# A nanobody against an archaeal RelE/ParE family toxin

The surface covered by the binder combined the edge of a strand near the toxin's N-terminus with a neighbouring helical face that mixed hydrophobic and charged side chains. The target was a RelE/ParE family toxin from an archaeal type II toxin-antitoxin system, and the binder was a nanobody. All structures and binding effects were computed rather than measured, and may be mistaken.

Target sequence: MPYEIIIPEKIQRIIDKKCDNHLKKRLYTKLLKLENAPQSYAKPLRVPLAGIWEIYFEKRWRVLFEINENEKMIIIVGFKHKDEMA

Starting nanobody: QVQLQESGGGLVQAGGSLRLSCAASGRTSSIYGMGWFRQAPGKEREFVATIILSVGFTYYTDSVKGRFTISRDNAKNTVYLQMNSLKPDDTAVYYCAAETDTVHLTRNPRRWDYWGQGTQVTVSS

Predicted structure:
Amino acid sequence: MPYEIIIPEKIQRIIDKKCDNHLKKRLYTKLLKLENAPQSYAKPLRVPLAGIWEIYFEKRWRVLFEINENEKMIIIVGFKHKDEMA
Amino acid sequence: QVQLQESGGGLVQAGGSLRLSCAASGRTSSIYGMGWFRQAPGKEREFVATIILSVGFTYYTDSVKGRFTISRDNAKNTVYLQMNSLKPDDTAVYYCAAETDTVHLTRNPRRWDYWGQGTQVTVSS
Repeated sequence: MPYEIIIPEKIQRIIDKKCDNHLKKRLYTKLLKLENAPQSYAKPLRVPLAGIWEIYFEKRWRVLFEINENEKMIIIVGFKHKDEMA
Repeated sequence: QVQLQESGGGLVQAGGSLRLSCAASGRTSSIYGMGWFRQAPGKEREFVATIILSVGFTYYTDSVKGRFTISRDNAKNTVYLQMNSLKPDDTAVYYCAAETDTVHLTRNPRRWDYWGQGTQVTVSS
């Protein structure tokens, strides 16, 4: 069963502000690749961000998410420029 | 409240085409996505296609890729499902669905807030 990908309203507002429609389509295409094997495509982050996963998007963006294995959900928790990652 | 009304179902021979329509009414400004599901007798309702209305992003279940196309007319609050190269296995009641509030990239019917009454599509061999 594929994972569902949830983009909370707070995160969607950030995406809407930073991405035009062309870039959003590419973002959604990238996110759909997570639905079958999220851990195959993503890097786990270290403490203090343990439990958060990361994928790259368009070189300069990082998409951060949590995985809820019980509900088979991927919950997007961040959309950040690479320079915001410190 | 959102109401959805499907139309365009019917009987068609294998290899034929049909175009389904789904008109939305009510609080349509809250709709982020619309999509199609189908249910054959004795089977669970399954995902067919979706479109995110603001950007026109579409995705499909694998069995219909290349044969079905979902499209939108935002001015009429209507989505369409063009079904080409129909097969007997496509026989089902087709349901229009709408999601509000939050974008979900999901194939799960439980995440869709509003549903139409369904339209029967029957594909004869």

Numbering is sequential along each chain and follows no antibody scheme. At the start, the nanobody's CDR2 lay against the target helix bearing Tyr28 and Leu32, while CDR3 ran along target residues Glu4 to Ile7. Each mutant was made from the baseline, the best design up to that point, and compared with it.

1. V55H/F57H changed two CDR2 residues. Val55 had touched the target's Asn21, Lys24 and Tyr28 and hydrogen-bonded through backbone to Lys25, while Phe57 had covered Lys25, Tyr28, Thr29 and Leu32. The mutant was predicted to bind far more weakly and was dropped. It could not be placed reliably on the target. Polar imidazoles may have suited this largely nonpolar patch poorly, though neither change was tried alone.

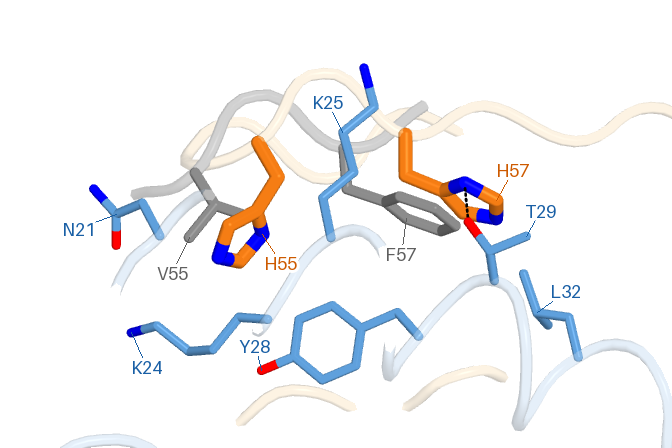
V55H/F57H near target Asn21, Lys24, Lys25, Tyr28, Thr29 and Leu32, with old side chains in gray, new ones in orange and target residues in blue. Throughout, dashed lines are the polar contacts of just the one model drawn; the discussion ignores those that don't recur across predictions.

2. S54E replaced a CDR2 serine that only grazed the target's Asn21. Computed binding went up, and the mutant became the baseline. Glu54 made a backbone hydrogen bond with Asn21, and its charge may have suited the nearby target lysines. Contacts shifted elsewhere too: binder Val103 took over from Val55 against target Tyr28, and binder Thr102 bonded to the backbone of target Ile7 as Val103 let go.

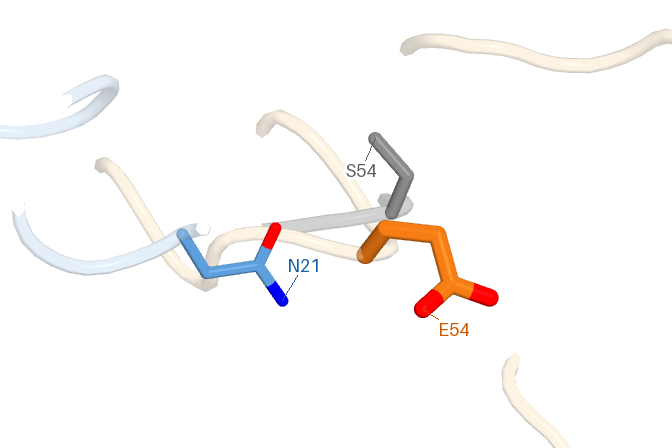
S54E beside target Asn21.

3. V103L/H104R altered CDR3, where Val103 had touched the target's Gln12 and Tyr28, and His104 had rested on Ile6 and bonded to the Ile7 backbone. The pair was expected to enhance affinity and was carried forward. Leu103 lay against Ile7 and paired backbones with it, while Arg104 kept the Ile6 contact; binder Thr102 lost its bond to Ile7. Better pairing with the strand edge was a plausible cause, but neither change could be credited separately.

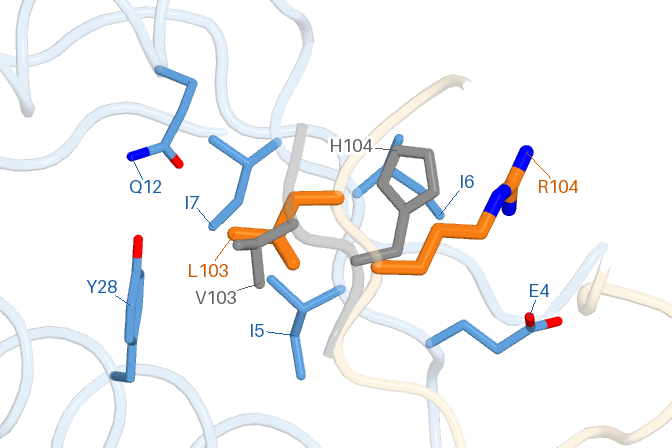
V103L/H104R with target Glu4, Ile5, Ile6, Ile7, Gln12 and Tyr28.

4. D101N removed the charge from a CDR3 aspartate that had no persistent contact with the target. The change was predicted to be harmless but no help, and Asp101 stayed. The asparagine also found no partner, so the charge here seemed to matter little.

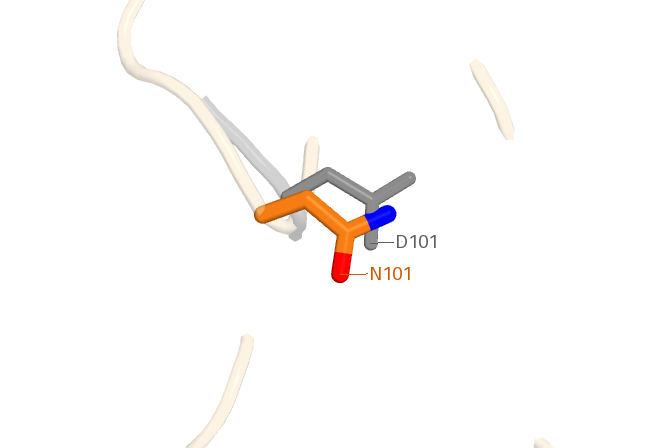
D101N, with no target residue close enough to draw.

5. P109E replaced a CDR3 proline that likewise lay clear of the target. The mutant ranked worse and was set aside. Glu109 made no contact either, so the interface did not explain the loss; the proline's rigid ring may have helped to shape the loop.

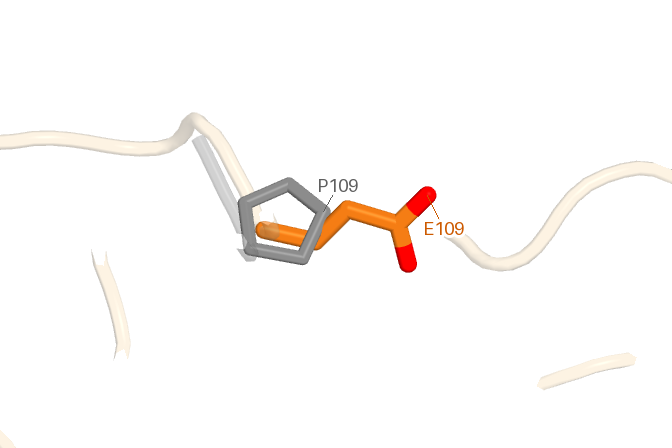
P109E, with no target residue within drawing range.

6. Y32S/F57Y shortened CDR1 Tyr32, which brushed the target's Glu9, and added a hydroxyl to Phe57, which covered Lys25, Tyr28, Thr29 and Leu32. The combination was expected to reduce affinity and was not kept. Tyr57 retained those contacts and added hydrogen bonds to Thr29, but Ser32 reached nothing, and binder Glu54 lost its bond to target Asn21. The new bonds evidently did not offset the cost, which could have come from either change.

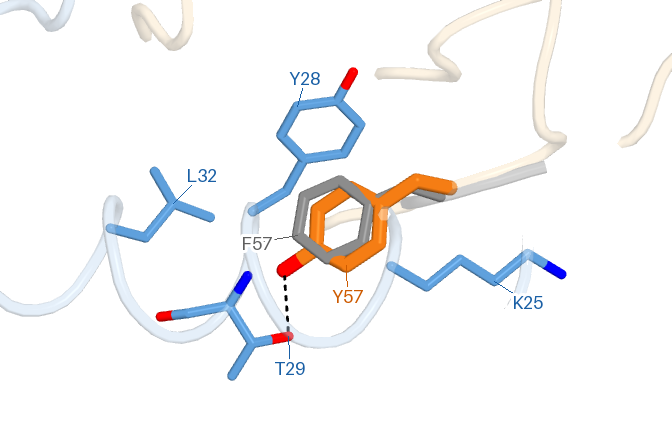
F57Y against target Lys25, Tyr28, Thr29 and Leu32.

7. R110K exchanged basic residues in CDR3. Arg110 had formed salt bridges with the target's Glu4 and Glu71 in the starting design, but had no lasting contact in the baseline. Computed binding was essentially unchanged, and the arginine stayed. Lys110 was equally unengaged and preserved the charge.

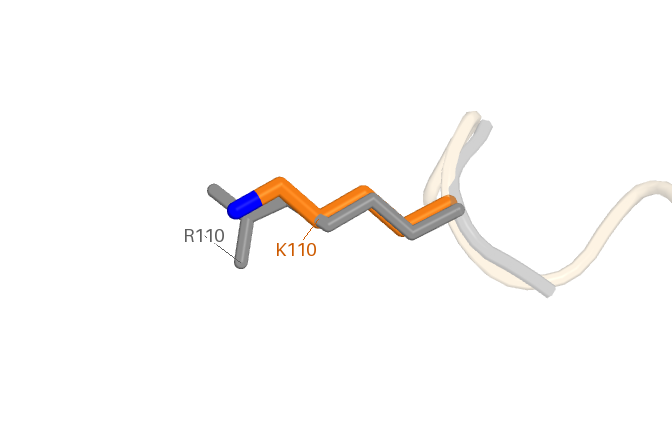
R110K, with no target residue near enough to show.

8. Y59F removed the hydroxyl from a CDR2 tyrosine resting on the target's Leu32. The mutant ranked level with the baseline and was not adopted. Phe59 made the same contact, suggesting that the hydroxyl contributed little.

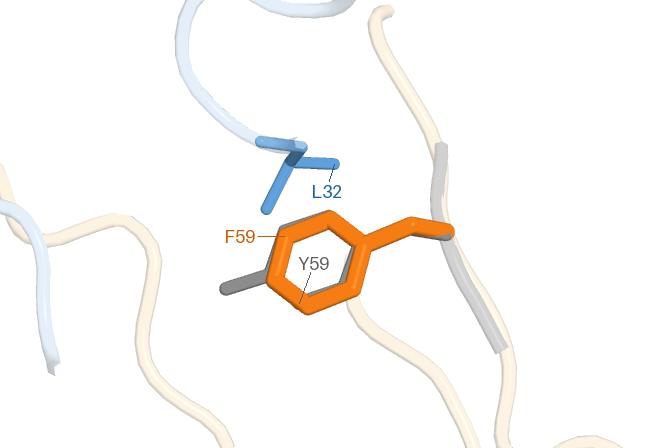
Y59F beside target Leu32.

9. F57L put an aliphatic side chain in place of the CDR2 ring spanning the target's Lys25, Tyr28, Thr29 and Leu32. The change was predicted to be neutral, and Phe57 remained. Leu57 touched only Tyr28, but binder Glu54 settled against target Asn21 and formed a salt bridge with Lys24, which may have made up for the smaller footprint.

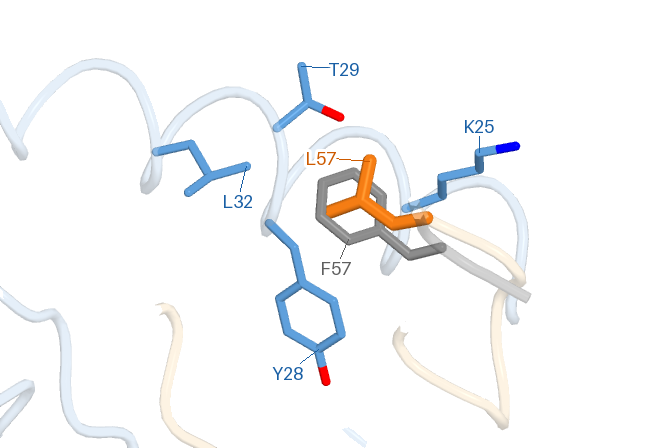
F57L with target Lys25, Tyr28, Thr29 and Leu32.

10. G56A/R107Y changed CDR2 Gly56, which skimmed the target's Lys25, and CDR3 Arg107, which formed a salt bridge with Glu35. Computed binding fell steeply, and the mutant was discarded. Tyr107 touched Pro2 and hydrogen-bonded to Glu35 but could not pair charges with it. Ala56 still only skimmed Lys25, and binder Glu54 lost its bond to target Asn21. The missing salt bridge, strain in a loop deprived of glycine, or both could have been responsible.

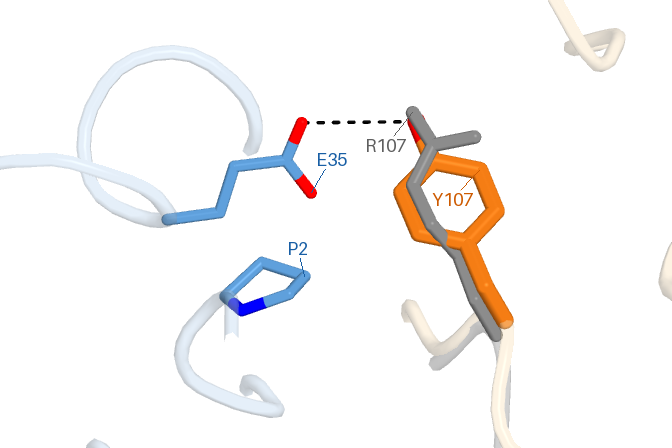
R107Y near target Pro2 and Glu35.

11. T106S removed a methyl group from a CDR3 threonine that touched and hydrogen-bonded to the target's Glu4. The mutant was predicted to bind about as tightly as before, and the baseline stood. Ser106 preserved both interactions, so the hydroxyl appeared to be the useful part.

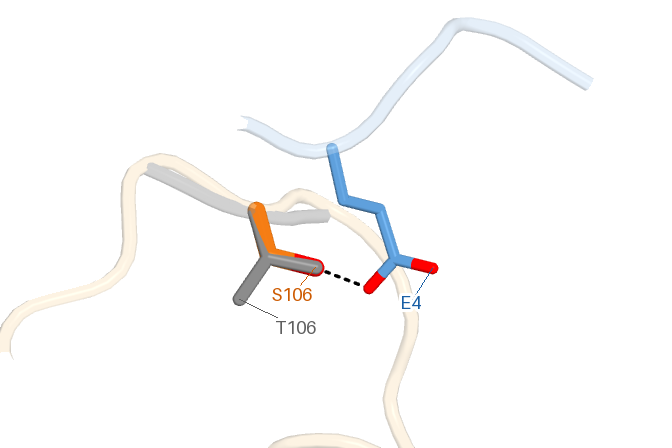
T106S beside target Glu4.

12. Y59N/L105G changed CDR2 Tyr59, which rested on the target's Leu32, and CDR3 Leu105, which paired backbones with Ile5 and nestled among Ile5, Tyr28, Leu31 and Leu32. The pair was predicted to be very harmful and was dropped. Asn59 still reached Leu32, but Gly105 lost the backbone bond and merely grazed Glu4, Ile5 and Ile6. Binder Arg104 also left target Ile6. Emptying the hydrophobic pocket was the likeliest cause, although a share from Y59N could not be excluded.

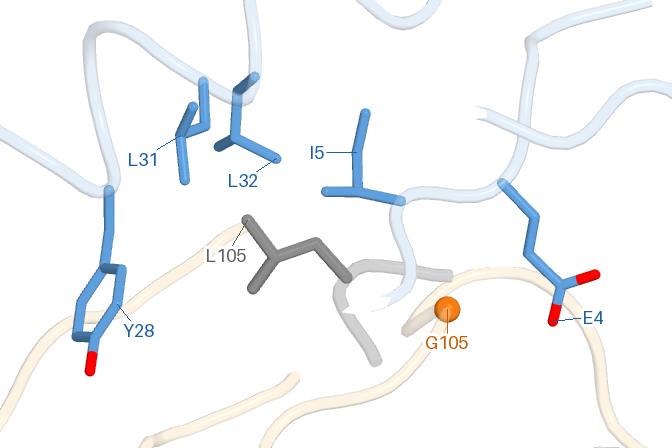
L105G with target Glu4, Ile5, Tyr28, Leu31 and Leu32.

13. R111H replaced a CDR3 arginine that lay against the target's Glu4 and formed a salt bridge with it. The mutant ranked about the same and was not retained. His111 kept the contact and offered a hydrogen bond instead, so a full positive charge seemed unnecessary here.

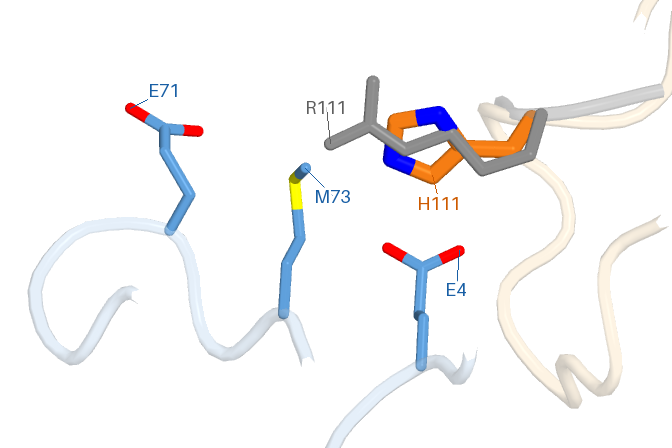
R111H near target Glu4, Glu71 and Met73.

14. E99I/R111S changed that same arginine, still paired with the target's Glu4, along with CDR3 Glu99, which had no stable target contact. The mutant was predicted to bind more tightly and became the baseline. Ser111 hydrogen-bonded to Glu4, and binder Asn108 regained contact with that residue. Ile99 stayed off the target. The contacts did not clearly explain the gain, which might have reflected a better-supported loop or less crowding around Glu4.

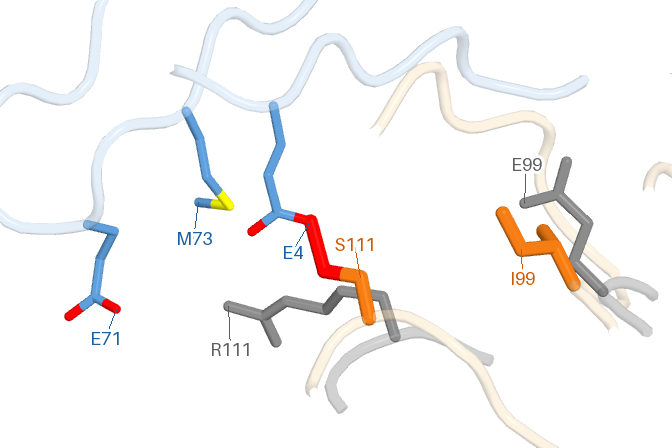
E99I/R111S, with target Glu4, Glu71 and Met73.

15. L103D/T106I reversed the polarity of two CDR3 residues. Leu103 had lain against the target's Ile7 and Tyr28 and paired backbones with Ile7, while Thr106 had hydrogen-bonded to Glu4. The mutant ranked far worse and was discarded. Asp103 kept the backbone bond but lost the nonpolar contacts, and Ile106 disengaged from Glu4. Each side chain seemed mismatched to its surroundings, though their costs could not be separated.

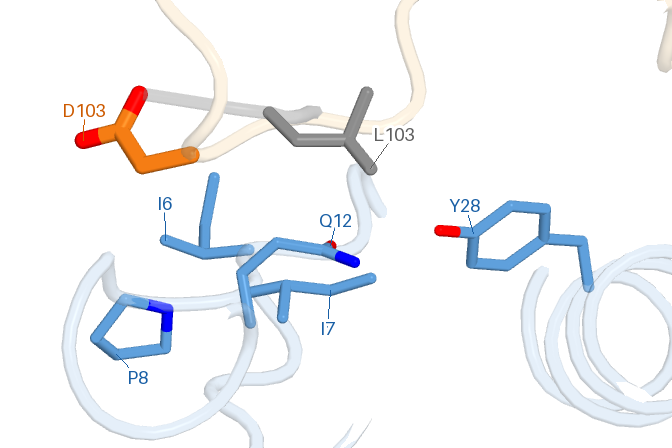
L103D with target Ile6, Ile7, Pro8, Gln12 and Tyr28.

16. I31T/T58A changed the binder's Ile31 in CDR1 and Thr58 in CDR2, neither of which held a contact with the target. Computed binding stayed about level, and the changes were left out. Both new residues remained off the interface. Binder Val55 regained its Tyr28 contact and Lys25 backbone bond on the target, without evident benefit.

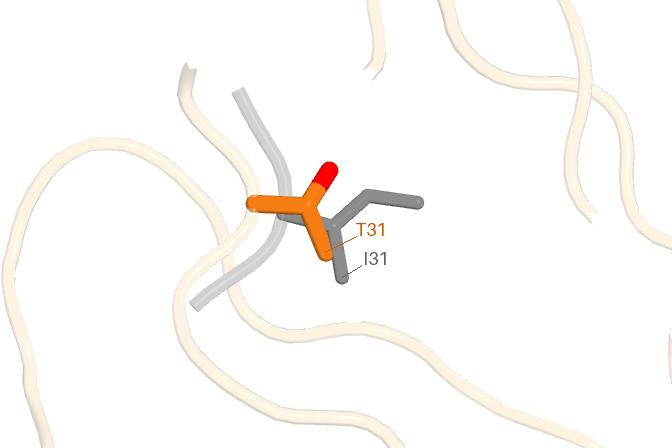
I31T, with no target residue close enough to appear.

17. L103I swapped isomers in CDR3, where the leucine touched the target's Ile7 and Tyr28 and bonded to the Ile7 backbone. The change was predicted to be harmless, with no gain, and Leu103 stayed. Ile103 kept both interactions with Ile7 and touched Gln12 instead of Tyr28, which binder Val55 picked up. Either hydrophobic shape apparently fitted.

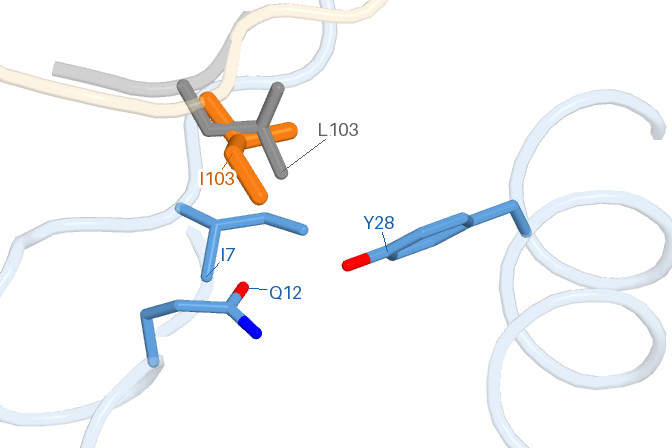
L103I among target Ile7, Gln12 and Tyr28.

The best design was mutant 14, which carried S54E/E99I/V103L/H104R/R111S. It ranked far better than the starting nanobody, and its interface was modelled with confidence.

Final nanobody: QVQLQESGGGLVQAGGSLRLSCAASGRTSSIYGMGWFRQAPGKEREFVATIILEVGFTYYTDSVKGRFTISRDNAKNTVYLQMNSLKPDDTAVYYCAAITDTLRLTRNPRSWDYWGQGTQVTVSS

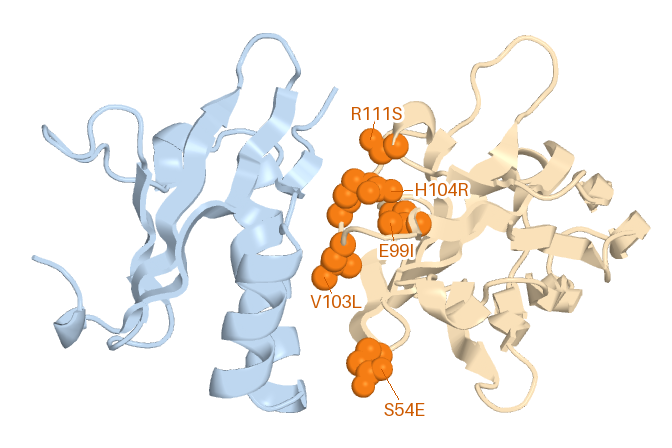
The whole final complex, with the target in pale blue, the binder in pale orange and side chains that differ from the start as orange spheres.

The predictions favored a CDR3 that paired its backbone with the target's Ile5 and Ile7 and laid hydrophobic side chains beside that strand. Binder position 103 accepted leucine or isoleucine, Arg104 covered target Ile6, and Leu105 filled the pocket of target Ile5, Tyr28, Leu31 and Leu32. The target's acidic residues were best met by polar partners: a small hydroxyl at binder position 106 and a hydrogen-bond donor at 111 for Glu4, and arginine at 107 for Glu35. On the helix, the favored CDR2 was mostly nonpolar, with Ile52, Val55, phenylalanine or leucine at 57 and an aromatic ring at 59, plus glutamate at 54 near the target's Asn21 and Lys24.

The predictions disfavored glutamate in place of binder Pro109, even though it lay off the interface. They also disfavored, always as paired changes, histidines at 55 and 57, serine at 32 with tyrosine at 57, alanine at 56 with tyrosine at 107, asparagine at 59 with glycine at 105, and aspartate at 103 with isoleucine at 106. Added hydrogen bonds alone did not ensure better computed binding, and the highest-ranked designs kept both the hydrophobic pocket filled and the target's Glu4 and Glu35 paired.